The target is a lipoyl-binding domain-containing protein from Chloroflexota.

Target sequence: MRGKQYQITVEDEREKRLRAAAGGGVAEGGEFNLKAPMPGLVVAIPVSEGQEIKKGQVLIILESMKMQNELKSPKDGIAERIRVKAGESVEQKQALLSVK

Starting minibinder sequence: GRREQREYERGARDLRRTFERVADRIDREARRIVEKFADFVEDYFGDPDVEIEQKEQFLDNMRRFLRRDIRDRRAADEIIRAIERLFELARRLQ

Folding the sequences together gives this model.
């Protein structure tokens, strides 16, 4: 199956090229501040203060009206300044935690 | 700039028009939820302090929800396409 294997390889290289073109390499410093996309209830925070975080890892699960939002980290780093608890209501764009 | 911002605002109005057009094809509870989505989507996608990957994750979560909870597939797809168009306009603002 030529298409399936080749597509997977092309997507990996394409992703690497896009990241390099954005100037994002491994040295993209700075703090990521996770903000709520809409008001909701914090269902779970499956990470702890000081925990090592990988890109794509779920940091908070937020429920907004029936929609579950899995809020994931866009980068590797350390979870810091977790400002909310499970069971807490949050507003849109409220800062929830940081990944540094 | 100003041109991209005006295009974005037009896309947000088109999203609301899409919701109004399909409103009779979705149940009352889903309609109430979807109507609130337009404001949250416009505000979040249009915020330069929100990283593009976070906007894309929100889009993915909305796709999943809309495909699961709206029985009329064509109505769900119309809504999803309107949100996707607004996301692409938001990318131009970045």
């Amino acid at each position: 199956m030529r298409g399936k294997q080749y597509q997977i390889t092309v997507e990996d290289e394409r992703e690497k090229r896009l990241r390099a073109a954005a100037g994002g390499g491994v040295a993209e410093g700075g703090e990521f501040n996770l903000k709520a996309p809409m008001p909701g209830l914090v269902v779970a925070i499956p990470v702890s203060e000081g925990q090592e975080i990988k890109k794509g890892q779920v940091l908070i699960i937020l429920e907004s009206m029936k929609m579950q939002n899995e809020l994931k980290s866009p980068k590797d780093g350390i979870a810091e300044r977790i400002r909310v608890k499970a069971g807490e209501s949050v507003e849109q764009k409220q800062a929830l935690l940081s990944v540094k | 700039g100003r041109r991209e911002q005006r295009e974005y605002e037009r896309g947000a109005r088109d999203l609301r028009r899409t919701f109004e057009r399909v409103a009779d094809r979705i149940d009352r509870e889903a309609r109430r939820i979807v109507e609130k989505f337009a404001d949250f989507v416009e505000d979040y996608f249009g915020d330069p302090d929100v990283e593009i990957e976070q906007k894309e994750q929100f889009l993915d979560n909305m796709r999943r929800f809309l495909r699961r909870d709206i029985r009329d597939r064509r109505a769900a797809d119309e809504i999803i396409r309107a949100i996707e168009r607004l996301f692409e306009l938001a990318r131009r603002l970045q």

Every structure and effect on binding described here is a computed prediction, not a measurement.

In the starting design, binder Tyr44 in helix 2 lies against target Ala36 and Pro37 and hydrogen-bonds to the backbone of target Lys35. Binder Gln57 in helix 3 rests on target Lys72 and bonds to its backbone. How would predicted binding shift with Tyr44Phe/Gln57Asn?

It is expected to strengthen, and this variant becomes the parent, the design on which new edits are made. Phe44 gives up the hydrogen bond but keeps its packing and adds target Lys93. Asn57 bonds to the target backbone at Glu70 as well as Lys72, although binder Gln54 loses its own bond to Lys72. The shorter amide may fit this strand better, but the trial cannot separate the two edits.

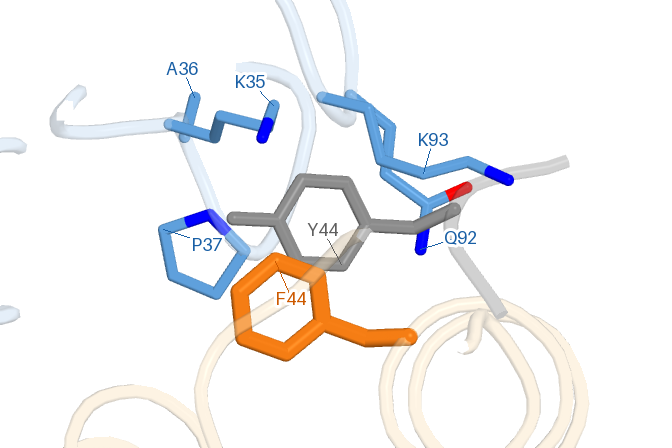
Tyr44Phe beside target Lys35, Ala36, Pro37 and Lys93, with the old side chain gray, the new one orange and target residues blue. Here and below, any dashes link polar atoms that lie close in one sampled model; the text goes by what most predictions agree on, which may be fewer bonds.

Binder Asp43 in helix 2 only grazes target Gln92 and Lys93, and binder Arg91 in helix 4 has no lasting contact with the target. Which word fits the predicted binding of Asp43Asn/Arg91Glu: stronger or weaker?

Weaker, by a wide margin, so the parent stays. The variant cannot be placed on the target with confidence. Asp43 may offer a useful attraction to target Lys93, or reversing the charge at position 91 may unsettle the binder, but the contacts alone do not explain so large a loss.

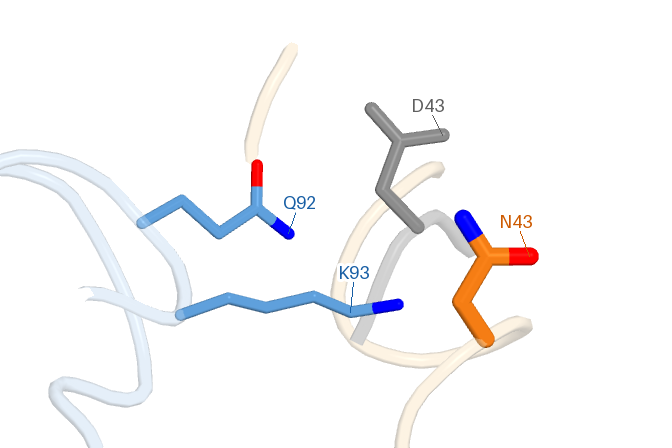
Asp43Asn near target Gln92 and Lys93.

Binder Glu51, in the loop between helices 2 and 3, leans on target Phe32, while binder Arg91 lies outside the interface. Is Glu51Leu/Arg91Tyr expected to make a weaker binder?

Yes, a far weaker one in the prediction, with no reliable bound arrangement, and the edits are dropped. Leucine might seem a natural partner for an aromatic ring, but this loop may prefer a polar residue. Arg91 has also been replaced in both losing trials so far, so it could matter indirectly.

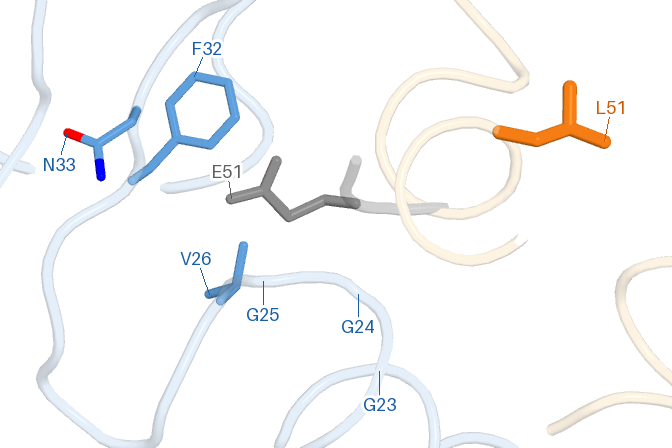
Glu51Leu, overlaid on the parent's pose, near target Val26, Phe32 and Asn33.

Binder Phe37 in helix 2 presses against target Met38 and Met67, and binder Met62 in helix 3 also meets Met67. Is Phe37Arg/Met62Arg predicted to strengthen or weaken binding?

It is predicted to weaken it greatly, and the parent stands. No convincing complex emerges. The likely cause is that charged groups now face a greasy patch of methionines, where they would shed water without finding an opposite charge.

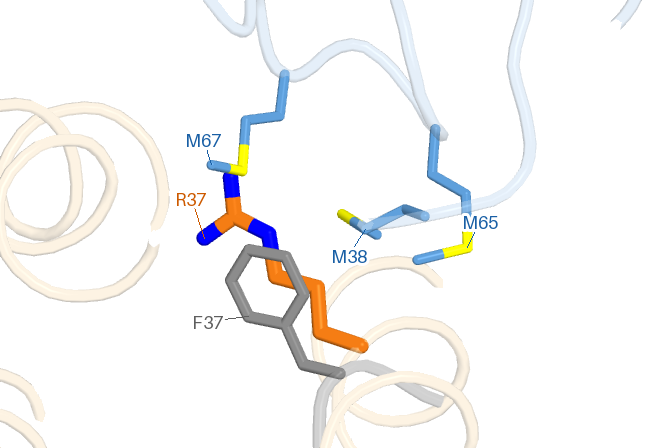
Phe37Arg, superimposed on the parent's pose, with target Met38, Met65 and Met67.

At the start of helix 3, binder Ile52 makes no consistent target contact, while its neighbor Glu53 touches target Pro74. What is the computed verdict on Ile52Met/Glu53Gln: tighter, looser or the same?

Much looser, with the binder's position left uncertain, so neither edit is kept. Both look mild, and the contacts give no clear explanation. One possibility is that they disturb the beginning of the helix, where a negative charge is often stabilizing.

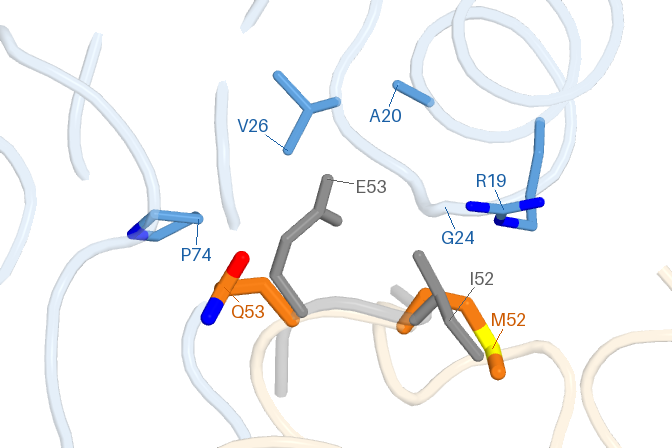
Ile52Met/Glu53Gln, laid over the parent's pose, near target Arg19, Val26 and Pro74.

Binder Glu51 sits on target Phe32, and binder Asn57 hydrogen-bonds to the target backbone at Glu70 and Lys72. What does Glu51Arg/Asn57His do to predicted affinity?

It lowers it sharply, and the parent is retained. There is no trustworthy structure to inspect. A histidine ring may fail to reproduce the amide's bonding geometry, though the charge reversal in the loop could also be responsible.

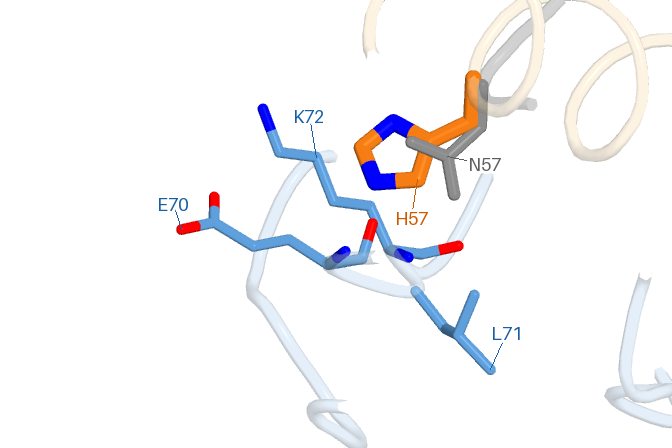
Asn57His, overlaid on the parent's pose, beside target Glu70, Leu71 and Lys72.

Binder Phe37 covers target Met38 and Met67, and binder Glu51 contacts target Phe32. How would modelled binding shift if the binder took on Phe37Arg/Glu51Ser?

It would likely weaken a great deal, so the variant is discarded. Its placement on the target is unresolved. Arg37 has now appeared in two heavy losses with different partners, which suggests that the methionine patch does not welcome a charge.

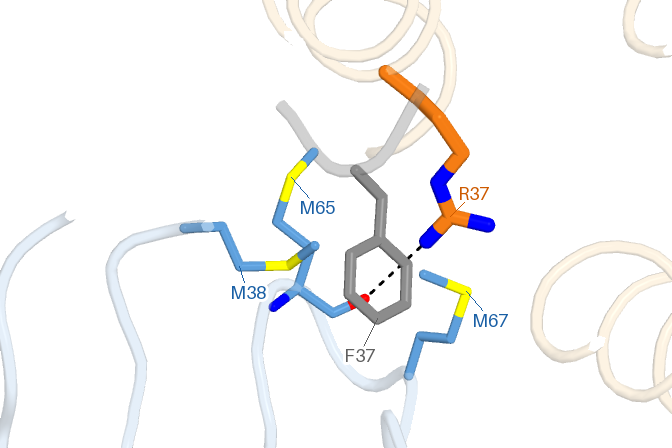
Phe37Arg facing target Met38, Met65 and Met67.

Binder Arg64 in helix 3 just brushes target Gln68 and Glu70, and binder Glu51 still lies against target Phe32. Is stronger or weaker the word for the predicted binding of Glu51Asp/Arg64Ala?

Far weaker, with no dependable binding mode, and the parent is unchanged. Aspartate keeps the charge but has less reach, while alanine removes a possible attraction to target Glu70. These modest contacts do not readily account for the size of the drop.

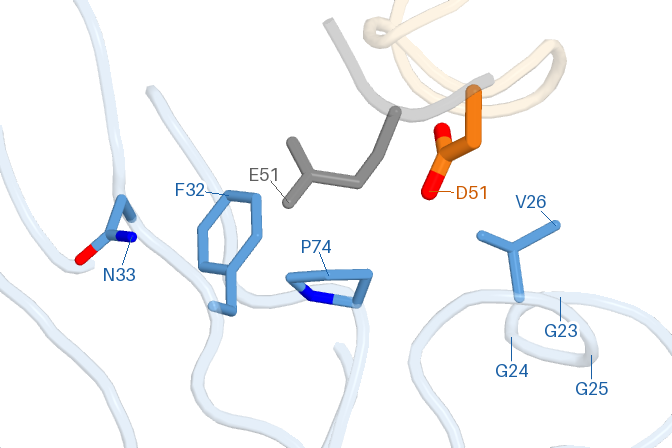
Glu51Asp near target Val26, Phe32, Asn33 and Pro74.

Binder Phe44 nestles against target Ala36, Pro37 and Lys93, and binder Glu51 against target Phe32. Does Phe44Trp/Glu51Ser make a weaker binder in the prediction?

No, predicted binding is about the same, and the parent keeps its place. Trp44 holds the old contacts and extends to target Lys35, while Ser51 has no steady partner. Binder Phe58 gains target Asn69, and binder Arg64 bonds to the backbone of target Gln68. Gains and losses may cancel. Since serine is tolerated here, Arg37 looks the likelier culprit in Phe37Arg/Glu51Ser.

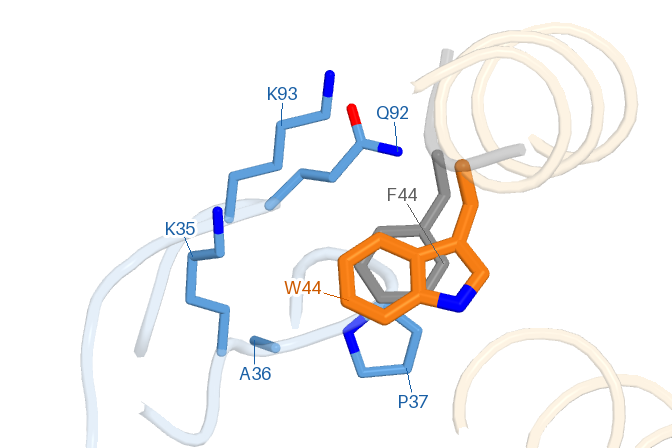
Phe44Trp among target Lys35, Ala36, Pro37 and Lys93.

Binder Phe37 touches target Met38 and Met67. A turn along helix 2, Phe40 lies on target Met38, Pro39 and Met65 and makes a backbone hydrogen bond to target Gln92. Is Phe37Met/Phe40His predicted to strengthen or weaken binding?

It is predicted to strengthen it, and this becomes the new parent. Met37 only skims target Met38 and Met67. His40 loses Met65 but keeps the other contacts, and it now packs against Gln92 with an added hydrogen bond. A polar ring may suit this border between greasy and polar surface, although neither edit is tested alone.

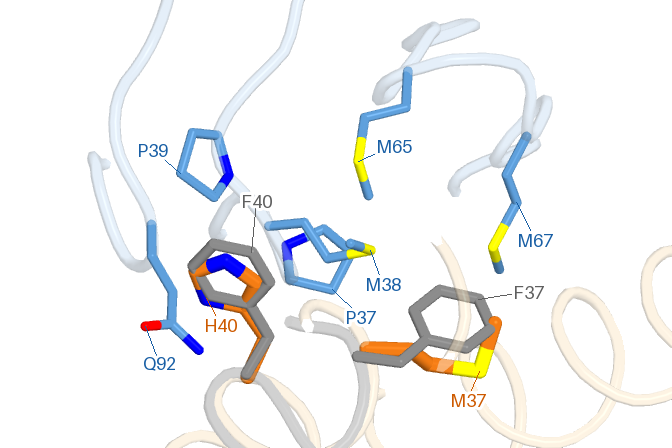
Phe37Met/Phe40His with target Met38, Pro39, Met65, Met67 and Gln92.

Binder Ala38 in helix 2 has no regular contact with the target, and binder Asp49 in the loop makes a backbone hydrogen bond to target Lys35. Is the modelled binding of Ala38Val/Asp49Asn tighter, looser or the same?

Tighter, and both edits pass into the parent. Val38 still stays off the target, and Asn49 keeps the backbone bond. The changes appear elsewhere: binder Ile33 reaches target Met67, binder Lys36 reaches target Met38 and Pro39, and binder His40 loses its added bond to target Gln92. Valine may adjust how helix 2 sits, but contacts at the edited positions do not explain the gain.

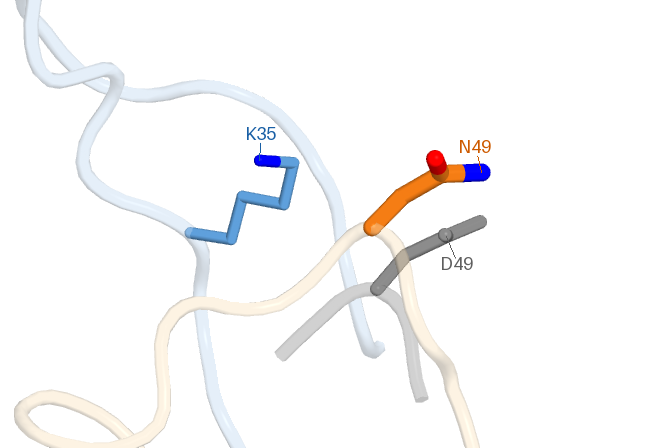
Asp49Asn beside target Lys35.

Binder Lys36 in helix 2 now stretches across target Met38, Pro39 and Met65, while binder Asn57 holds the backbone of target Glu70 and Lys72. What does Lys36Arg/Asn57Arg do to computed affinity?

It lowers it steeply, and the parent remains. No bound structure is predicted with confidence. Arginine is probably too long to make asparagine's close bonds to the strand, and its broad tip may also fit poorly at position 36.

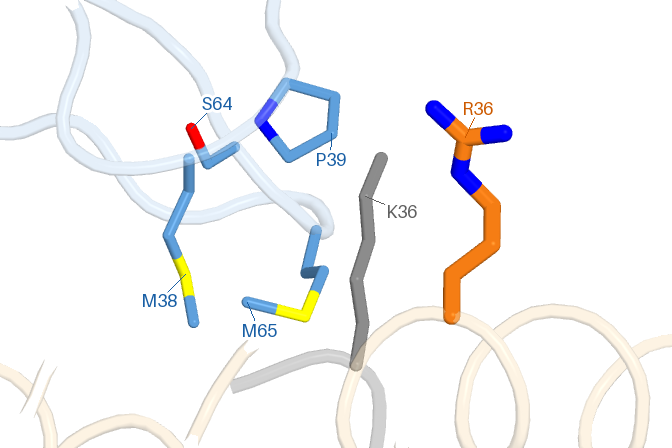
Lys36Arg near target Met38, Pro39, Ser64 and Met65.

In this parent, binder Met37 rests on target Met67, and binder Phe44 on target Ala36, Pro37 and Lys93. How would predicted binding shift with Met37Asn/Phe44Tyr?

It would likely weaken severely, so the edits are set aside. Asn37 touches target Met38 instead of Met67, and Tyr44 keeps only target Pro37. Binder Ile33 and Lys36 lose their recently gained contacts, though binder Phe58 picks up target Met67. Both edits add polarity against largely nonpolar surface, which may loosen the seating of helix 2.

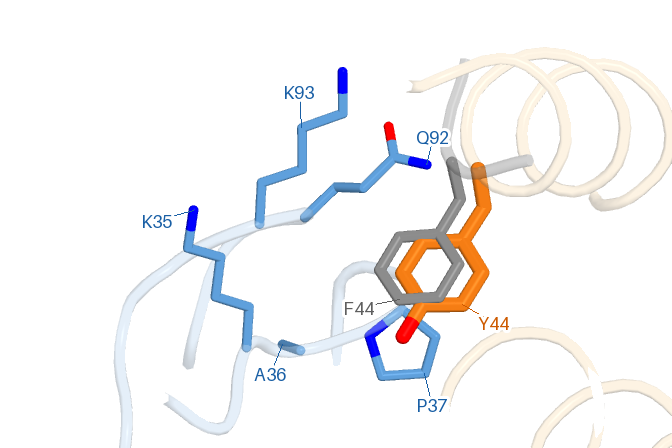
Phe44Tyr beside target Lys35, Ala36, Pro37 and Lys93.

Binder Glu29 in helix 2 forms a salt bridge with target Lys66, and binder Asp47 in the loop forms one with target Lys93. Which describes the predicted binding of Glu29Lys/Asp47Glu: stronger or weaker?

Neither; it is about equal, and the parent is kept. Lys29 loses steady contact with the target, while Glu47 preserves its salt bridge. Binder Gln54 gains target Leu34, and binder Phe44 slips off target Lys93. The bridge to Lys66 seems to contribute little, as is common for ion pairs exposed to water.

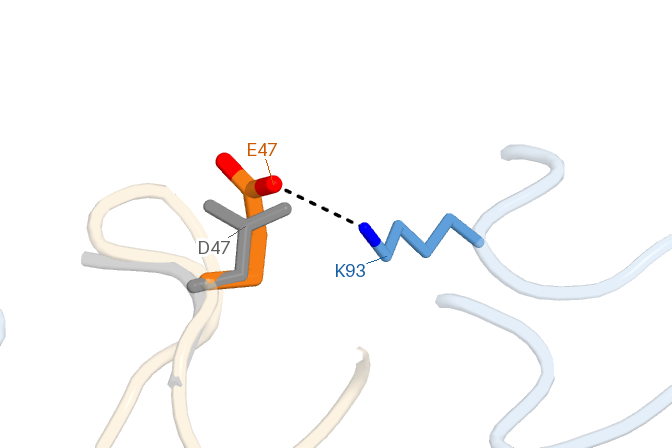
Asp47Glu next to target Lys93.

Binder Glu29 pairs with target Lys66, and binder Asn49 bonds through its backbone to target Lys35. Is Glu29Gln/Asn49Ser expected to weaken binding?

No, predicted binding is essentially unchanged, and the parent carries on. Gln29 only brushes Lys66, again suggesting that this salt bridge is dispensable. Ser49 keeps the bond to Lys35, presumably because a backbone bond needs no particular side chain.

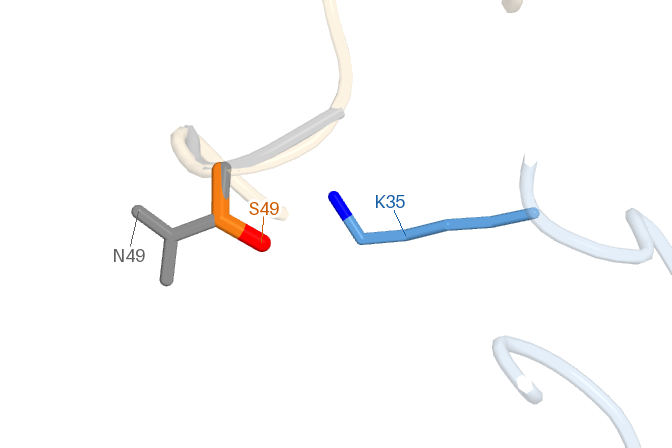
Asn49Ser beside target Lys35.

Binder His40 fits against target Met38, Pro39 and Gln92, and binder Asn57 bonds to the target strand at Glu70 and Lys72. Is His40Val/Asn57Pro predicted to strengthen or weaken binding?

It is predicted to weaken it drastically, with no credible docked arrangement, and the parent holds. Proline removes the bonding amide and probably distorts helix 3. Valine may also be too short to cover the surface that a ring spans.

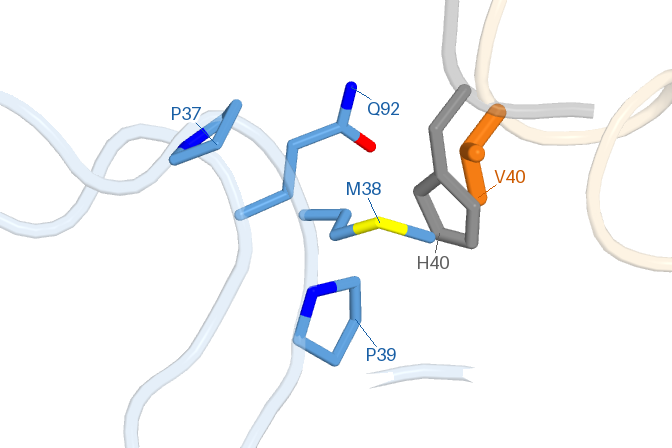
His40Val with target Pro37, Met38, Pro39 and Gln92.

Binder Phe44 contacts target Ala36, Pro37 and Lys93. Binder Asn61 in helix 3 touches target Asn69 and hydrogen-bonds to the backbone of target Glu70. What is the predicted verdict on Phe44Asn/Asn61Phe: tighter, looser or the same?

Far looser, and the edits are not adopted. The binder has no well-defined position on the target. The exchange plausibly mismatches both sites, removing a ring from a packing surface and putting one where an amide bonded to the backbone.

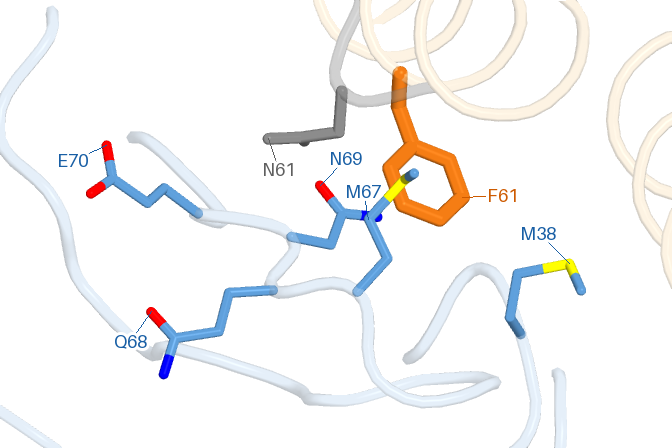
Asn61Phe near target Met67, Gln68, Asn69 and Glu70.

The best design overall is the parent produced by Ala38Val/Asp49Asn. It carries Phe37Met/Ala38Val/Phe40His/Tyr44Phe/Asp49Asn/Gln57Asn, has a confidently modelled interface, and is predicted to bind far better than the starting design.

Final sequence: GRREQREYERGARDLRRTFERVADRIDREARRIVEKMVDHVEDFFGDPNVEIEQKENFLDNMRRFLRRDIRDRRAADEIIRAIERLFELARRLQ

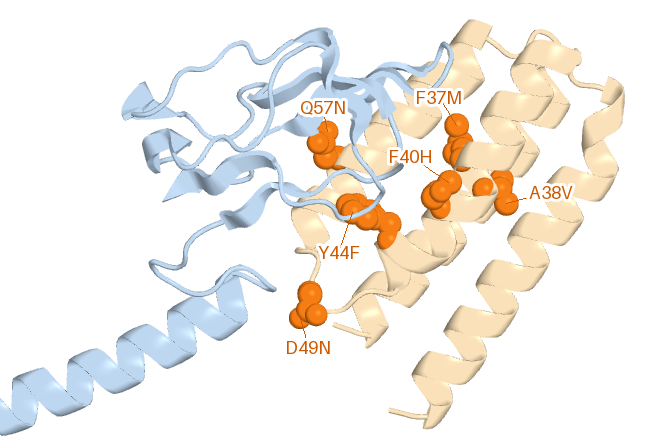
The final complex, with the target pale blue, the binder pale orange and the side chains that differ from the start as orange spheres.

Because the edits came in pairs, preferences at single positions are inferences. The predictions favor nonpolar cover for target Met38, Met65 and Met67, supplied by binder Ile33, Met37, Phe58, Met62, Phe65 and the long chain of Lys36. They favor rings on the target loop from Ala36 to Pro39: histidine at binder position 40, beside target Gln92, and phenylalanine at 44, where tryptophan also appears acceptable. Along the target strand from Asn69 to Lys72, they favor short amides at binder positions 57 and 61 that can hydrogen-bond to the backbone.

Binder Val38 and Asn49 are worth keeping together, as are the acids at 43 and 47 that pair with target Lys93, whereas binder position 29 is forgiving. The predictions argue against arginine or asparagine at binder position 37, arginine at 62, a small polar residue at 44, and bulky or helix-breaking replacements for the amides of helix 3. They also counsel care at binder positions 51 to 53, 64 and 91, where edits accompany large predicted losses despite little or no contact with the target.